# Side chains at the interface of a TsaE minibinder

The starting design is a 66-residue minibinder with a short strand and two helices. It has no reliably predicted placement on its target, the tRNA threonylcarbamoyladenosine biosynthesis protein TsaE from Flavobacteriales.

Target: MAEKHPLHRVWASGPFDFDGLSEAAERLTTVLTEVLRPAEGGAIPAGVVALQGEMGAGKTTLVKALCAAWNVEEDAVSPTFGLVQCYKGQGRAIYHLDLYRLKDEEEAWDLGLTEYFDGDGLNFVEWPEQAPGVLPADAVLLEVRVNGPQHDGTRELFLSVPHQRGM

Starting design: SINLELPPDATDEQFEEFLEEFRRKFIAHYGGISGDDAEFYELQVRVWRRFHRAGQERRRRKAAQQ

Computed backbone of the complex, before any changes:
């Protein structure tokens, strides 16, 4: 049974529009490297980032911007099967899991999705509320917020992490 | 770049063809299945096999309920 700790905010992007997405993503890669597990020999950390935000907020676009910031190109053999999309470059892997169509949390366990989370890859998990118990206790939360009553074209990002119990 | 897609109701034959095409493209792009690339490759195949088996089991249960 995974034990969850309360989350606390450690970073916010401030508002940005489409033109500012690349810069926001670059700043976010620095913070993610600080809060996630370092991967052996690489600049891309390992771990699980739960992506929260309304449909259409830009979660998939943000993942692609982060991949670009880490110089991870879309894999020429980037397969789509079930609910996982893979990006691979420079000996590193980024996995994008979309749990929207997951029937229940038990399916996530039965499919063995924890193998992604325990490995050396970086996992972005959309719709994490479909299987909250399958996520590791050290998963971080990245919220994509749409600003303004008329969606004035800006977004904000908020990163929250579990409380650490030691240093 | 070329994405591979597999229908959710793939037969065993279609699934094995998908795996073989993935293997072939992977080897062509990365030069082989070794080291860190092997770990990535094997993880994908393992999870995809579980997805395929789960889909087959649901179809078998649905057919048995009719």
């Amino acid at each position: 049974m995974a034990e969850k700790h309360p989350l606390h905010r450690v970073w916010a992007s401030g508002p940005f529009d489409f033109d500012g997405l690349s810069e926001a993503a670059e700043r976010l890669t620095t913070v993610l490297t600080e809060v996630l597990r370092p991967a052996e020999g690489g600049a891309i950390p390992a771990g699980v980032v739960a992506l929260q935000g309304e449909m259409g907020a830009g979660k998939t676009t943000l993942v692609k911007a982060l991949c670009a910031a880490w110089n991870v190109e879309e894999d020429a053999v980037s397969p789509t099967f079930g609910l996982v999309q893979c990006y691979k470059g420079q000996g590193r892997a980024i996995y994008h899991l979309d749990l929207y169509r997951l029937k229940d949390e038990e399916e996530a366990w039965d499919l063995g999705l924890t193998e992604y989370f325990d490995g050396d890859g970086l996992n972005f998990v959309e719709w994490p509320e479909q299987a909250p118990g399958v996520l590791p206790a050290d998963a971080v939360l990245l919220e994509v917020r749409v600003n303004g009553p008329q969606h004035d074209g800006t977004r904000e990002l908020f990163l929250s992490v579990p409380h650490q119990r030691g240093m | 770049s070329i994405n591979l897609e597999l229908p959710p109701d793939a037969t065993d034959e279609q699934f094995e063809e998908f795996l073989e095409e993935f293997r072939r493209k992977f080897i062509a792009h990365y030069g082989g299945i070794s080291g860190d690339d092997a770990e990535f490759y094997e993880l994908q195949v393992r999870v995809w096999r579980r997805f395929h088996r789960a889909g087959q089991e649901r179809r078998r249960r649905k057919a048995a309920q009719q």

All structures and outcomes here are computed, and none is confirmed by experiment. Changes and numbered positions refer to the binder; residues with three-letter names are the target's unless marked otherwise.

## 1. N3P, Q44L, W48F, R58H

Q: Strand position 3 and second-helix positions 44, 48 and 58 have no dependable contacts. How do these changes affect recognition?

A: Predicted recognition looks essentially the same. Placement remains uncertain, and the starting design stays.

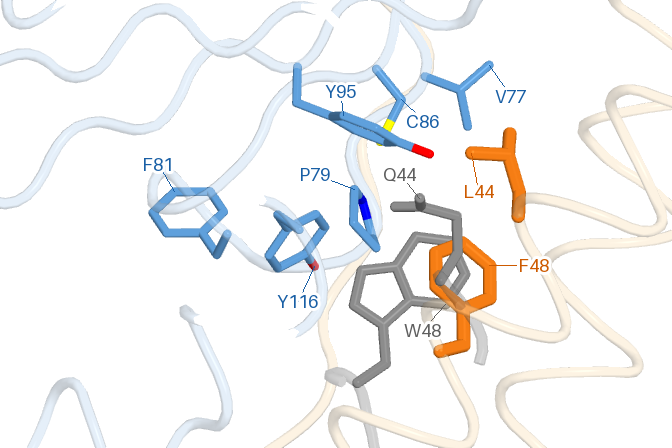
Q44L and W48F near target Val77 and Tyr116, with old side chains gray, new ones orange and target residues blue. These views use one predicted model apiece and draw its polar contacts as dashes; the discussion ignores those that don't recur across predictions.

## 2. F26S, L43E, F51V, R58H

Q: Position 26 lies in the first helix and the others in the second, all without settled partners. Is this mutant likely to be stickier?

A: Yes, it is predicted to be far stickier and becomes the best design so far. Valine nestles among Phe81, Gly112, Glu115 and Tyr116, where phenylalanine may have been too bulky. Histidine hydrogen-bonds to Glu106 and rests against Trp109 and Asp110, although it did not rescue mutant 1. Serine grazes Val77, and glutamate has no steady partner.

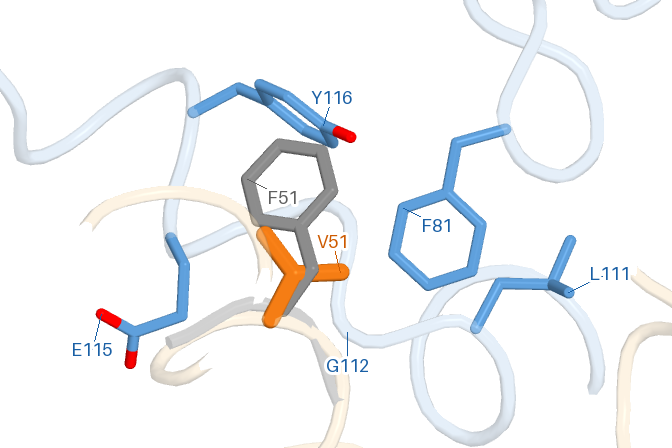
F51V near target Phe81 and Tyr116, with the old binder overlaid on the new pose.

## 3. L4I, S26F, W48F

Q: Binder Leu4 touches Pro79 and pairs backbones with Thr80, binder Ser26 grazes Val77, and binder Trp48 meets Pro79 and Phe81. Does the mutant bind more or less avidly?

A: More avidly, by prediction, so all three changes carry forward. The strand shifts to pair with Val84 and Cys86, position 48 meets Tyr116, and position 26 has no steady contact. Isoleucine's preference for strands may help, but its effect is not isolated.

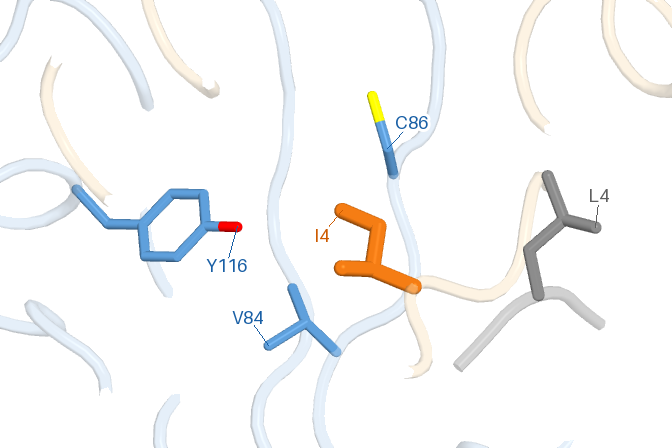
L4I near target Val84 and Cys86, with the old binder overlaid on the new pose.

## 4. D37T, R50K, R59E

Q: On the second helix, binder Asp37 and Arg50 form salt bridges with Lys88 and Glu115, respectively, and binder Arg59 hydrogen-bonds to Asp110's backbone. Do these changes strengthen the hold?

A: No, predicted binding weakens. Threonine and lysine keep their neighbours but lose the bridges, and glutamate leaves Asp110. Poorer charge pairing probably contributes.

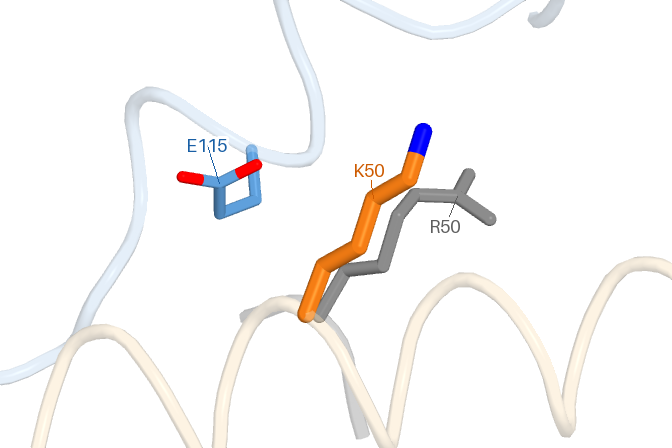
R50K beside target Glu115.

## 5. I4R, G55Y

Q: Binder Ile4 pairs with Val84, while binder Gly55, in the second helix, skims Trp109 through Gly112. Is binding increased, decreased or unchanged?

A: Greatly decreased, as modelled. Arginine only brushes Pro79, and tyrosine lies against Asp110 in a shifted pose. A large ring may prevent the close approach that glycine allows.

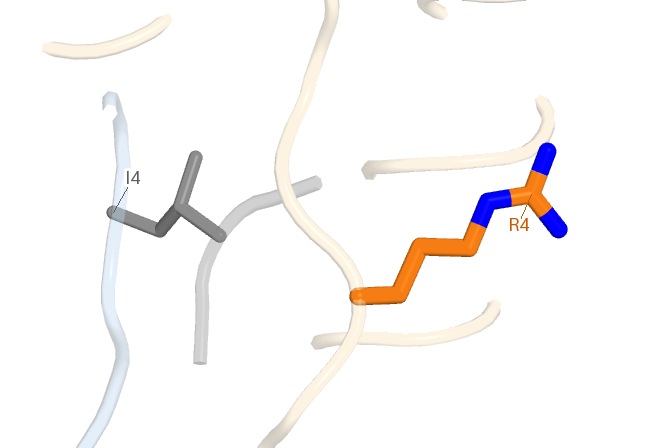
I4R, with the old binder overlaid on the new pose and no target residue near enough to draw.

## 6. I4L, V47P

Q: Binder Ile4 rests on Val84, and binder Val47 on Tyr116. Is this mutant a gain, a loss or neutral?

A: A large predicted loss. Leucine pairs backbones with Ser78, and proline scarcely reaches Tyr95. Lacking a backbone amide hydrogen, proline probably disturbs the second helix.

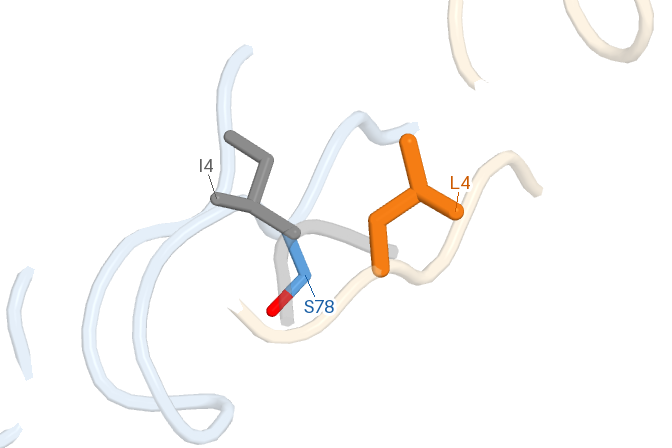
I4L near target Ser78, with the old binder overlaid on the new pose.

## 7. F40W, H58A, K62R

Q: Binder Phe40 sits against Cys86, Lys88 and Ala93. Further along that helix, binder His58 and Lys62 both engage Glu106 and Asp110. What happens to recognition?

A: Predicted recognition suffers. Tryptophan loses Ala93 and alanine retains only Trp109, while arginine preserves both salt bridges. The missing histidine hydrogen bond or the larger ring may be responsible.

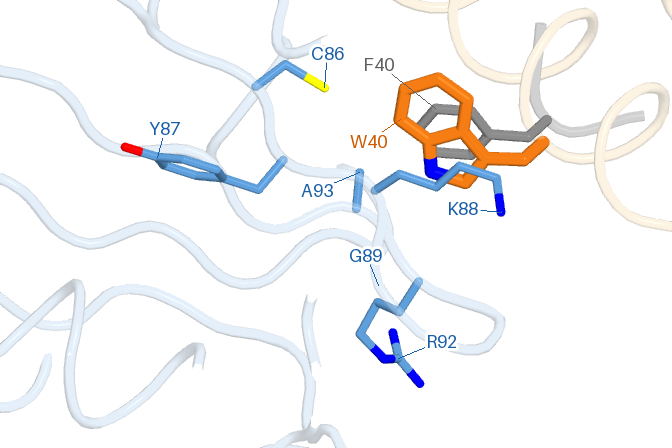
F40W near target Cys86, Lys88 and Ala93.

## 8. E5D, V47A, R50I

Q: Binder loop residue Glu5 touches Gly82, binder Val47 meets Tyr116, and binder Arg50 bridges to Glu115. Is a stickier binder likely?

A: No, it is expected to be less sticky. Aspartate hydrogen-bonds to Phe81's backbone, but alanine hardly reaches Tyr116 and isoleucine cannot pair charges with Glu115. Those losses plausibly outweigh the new bond.

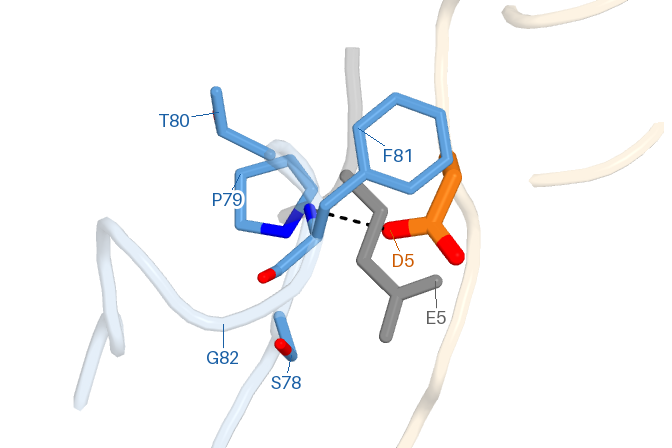
E5D near target Phe81 and Gly82.

## 9. D37Y, R50G, V51E

Q: Binder Asp37 and Arg50 bridge to Lys88 and Glu115, while binder Val51 fits against Gly112, Glu115 and Tyr116. Is binding more or less avid?

A: Far less avid, as computed. Tyrosine hydrogen-bonds to Glu73 and glutamate to Tyr116, but both bridges vanish. Glycine may loosen the helix, and Glu115 may repel the new acid.

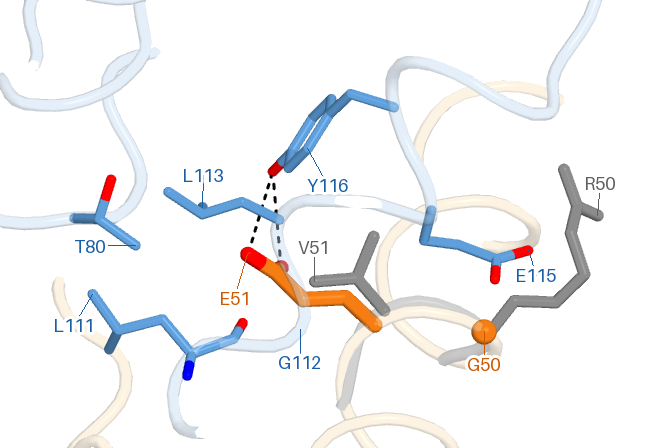
V51E and R50G near target Glu115 and Tyr116.

## 10. F40M, R59N, K62L

Q: Binder Phe40 covers Cys86, Lys88 and Ala93, binder Arg59 contacts Asp110, and binder Lys62 bridges to Glu106 and Asp110. Does the hold strengthen?

A: No, predicted binding is far weaker, with no dependable placement to inspect. Removing two positive charges facing an acidic patch is a plausible cause.

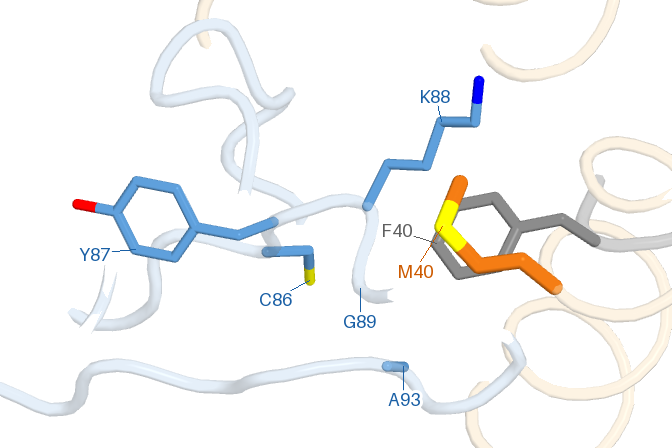
F40M near target Cys86, Lys88 and Ala93.

## 11. S1L, I2K, V51H

Q: Binder Ser1 touches Gln85 and Tyr87, binder Ile2 pairs with Cys86, and binder Val51 abuts Gly112, Glu115 and Tyr116. Does binding increase, decrease or stay unchanged?

A: Modelled binding decreases sharply. Leucine finds no steady partner, lysine meets Asp75, and histidine hydrogen-bonds to Tyr116 and Leu111's backbone. Histidine also leaves Gly112 and Glu115, suggesting that it fits valine's space poorly.

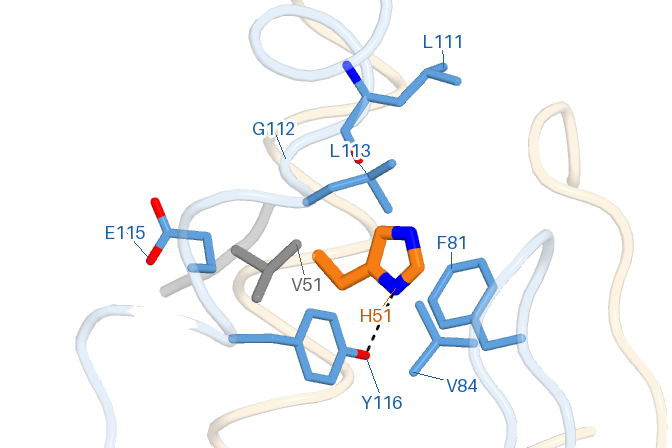
V51H near target Phe81, Leu111 and Tyr116.

## 12. N3Y, D36W, H58R, K62N

Q: Binder Asn3 hydrogen-bonds to Thr80, binder Asp36 grazes Lys88, and binder His58 and Lys62 engage Glu106 and Asp110. Gain, loss or neutral?

A: A large predicted loss, leaving the placement uncertain. Asparagine cannot replace lysine's salt bridges, which may matter, but four simultaneous changes obscure the cause.

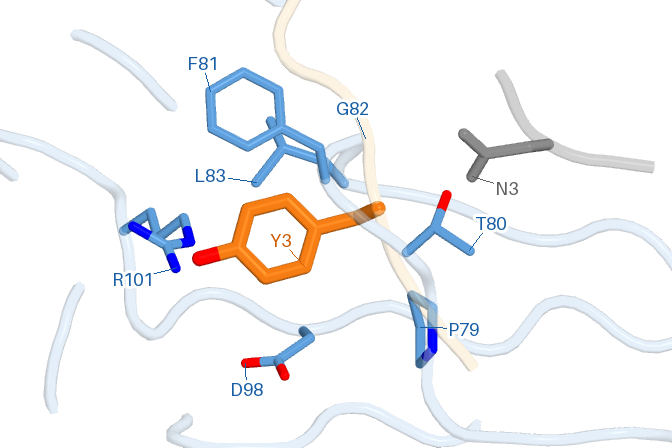
N3Y near target Thr80, with the mutant overlaid on the earlier pose.

## 13. I4Y, Y30K, F40W

Q: Binder Ile4 pairs with Val84, binder Tyr30 in the first helix hydrogen-bonds to Lys88's backbone, and binder Phe40 meets Cys86, Lys88 and Ala93. How does recognition respond?

A: It suffers in the prediction. The new tyrosine only skims Thr80, lysine moves to Val77, and tryptophan again loses Ala93. As in mutant 7, position 40 may be overfilled.

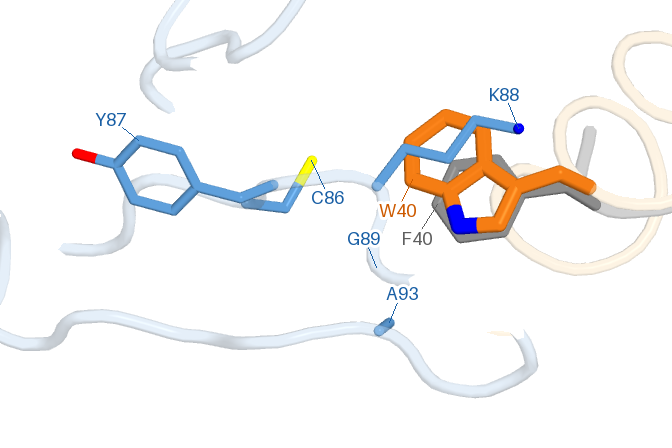
F40W beside target Cys86, Lys88 and Ala93.

## 14. S1K, E5L, P8Y, R59E

Q: Binder Ser1 touches Gln85 and Tyr87, and binder Glu5 touches Gly82. Binder loop residue Pro8 meets Glu107, Leu111 and Asp110, which binder Arg59 also contacts. Is the mutant likely stickier?

A: No, it is predicted to be much less sticky. Lysine has no steady partner, leucine meets Thr80, and tyrosine loses Asp110. The new glutamate sits near Asp110, suggesting repulsion.

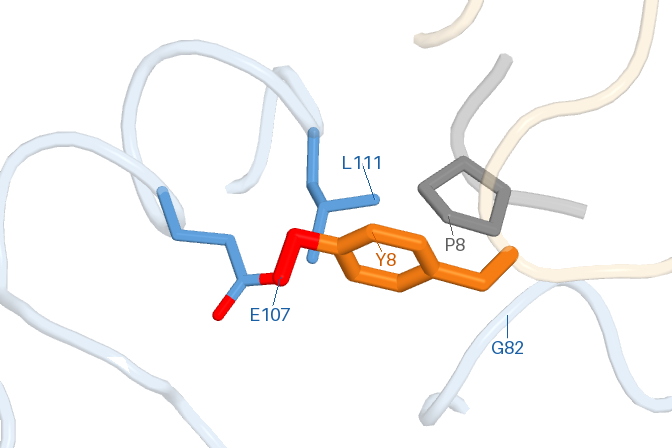
P8Y near target Glu107 and Leu111, with the old binder overlaid on the new pose.

## 15. I4V, E5R, G55N

Q: Binder Ile4 pairs with Val84, binder Glu5 touches Gly82, and binder Gly55 skims Trp109 through Gly112. Does this mutant bind more or less avidly?

A: Far less avidly, by prediction. Valine keeps the pairing, arginine meets Leu83, and asparagine hydrogen-bonds to Gly112's backbone. Binder Val51 loses Gly112, so a side chain at position 55 may again wedge the helix away.

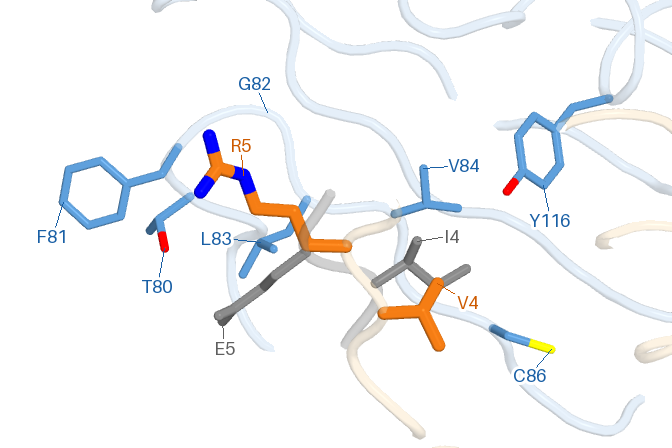
I4V and E5R near target Leu83 and Val84.

## 16. Q44L, F48W

Q: Binder Gln44 touches Cys86 and hydrogen-bonds to Tyr95, while binder Phe48 leans on Tyr116. Do these changes strengthen the hold?

A: Yes, predicted binding strengthens, and both are kept. Leucine contacts Val77, Cys86 and Tyr95; tryptophan spans Val77, Pro79 and Tyr116, hydrogen-bonding to the last. The strand shifts to pair with Ala76 and Ser78. Fuller hydrophobic packing probably helps, though neither change is isolated.

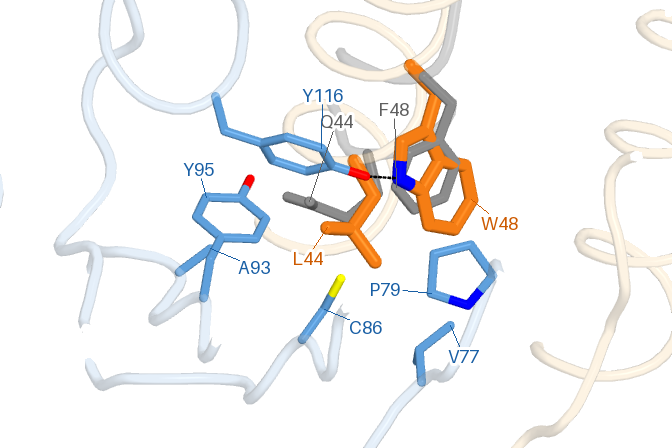
Q44L and F48W near target Val77, Tyr95 and Tyr116.

## What this target wants

Mutant 16 ranks best overall, far above the start in predicted binding. It carries L4I, L43E, Q44L, F51V and R58H, with positions 26 and 48 back to their starting residues.

Final design: SINIELPPDATDEQFEEFLEEFRRKFIAHYGGISGDDAEFYEELVRVWRRVHRAGQEHRRRKAAQQ

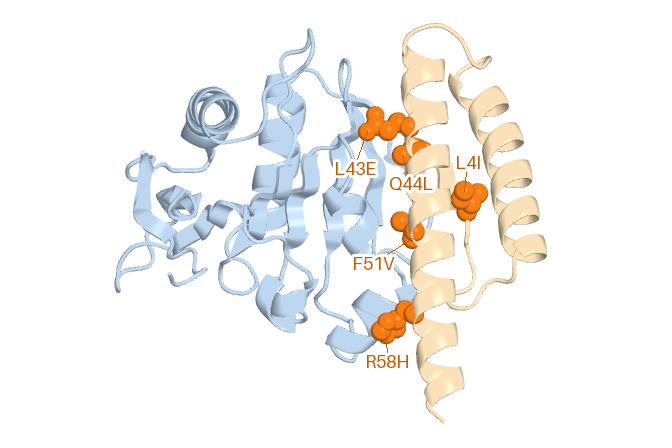
The final complex, with target pale blue, binder pale orange and side chains differing from the start as orange spheres.

The predictions favor a helix with a hydrophobic centre: binder Phe40, Leu44, Val47, Trp48 and compact Val51, covering the target around Val77, Cys86, Tyr95 and Tyr116. Polar partners flank it, with binder Asp37 facing Lys88, binder Arg50 facing Glu115, and binder His58, Arg59 and Lys62 at the acidic patch of Glu106 and Asp110. Isoleucines at positions 2 and 4 add backbone pairing with a target strand.

Because the changes come in groups, individual rules remain inferences. The predictions disfavor proline at position 47, added bulk at 40 or 55, large or charged residues at 4 or 51, and loss of positive charge at 50, 59 or 62.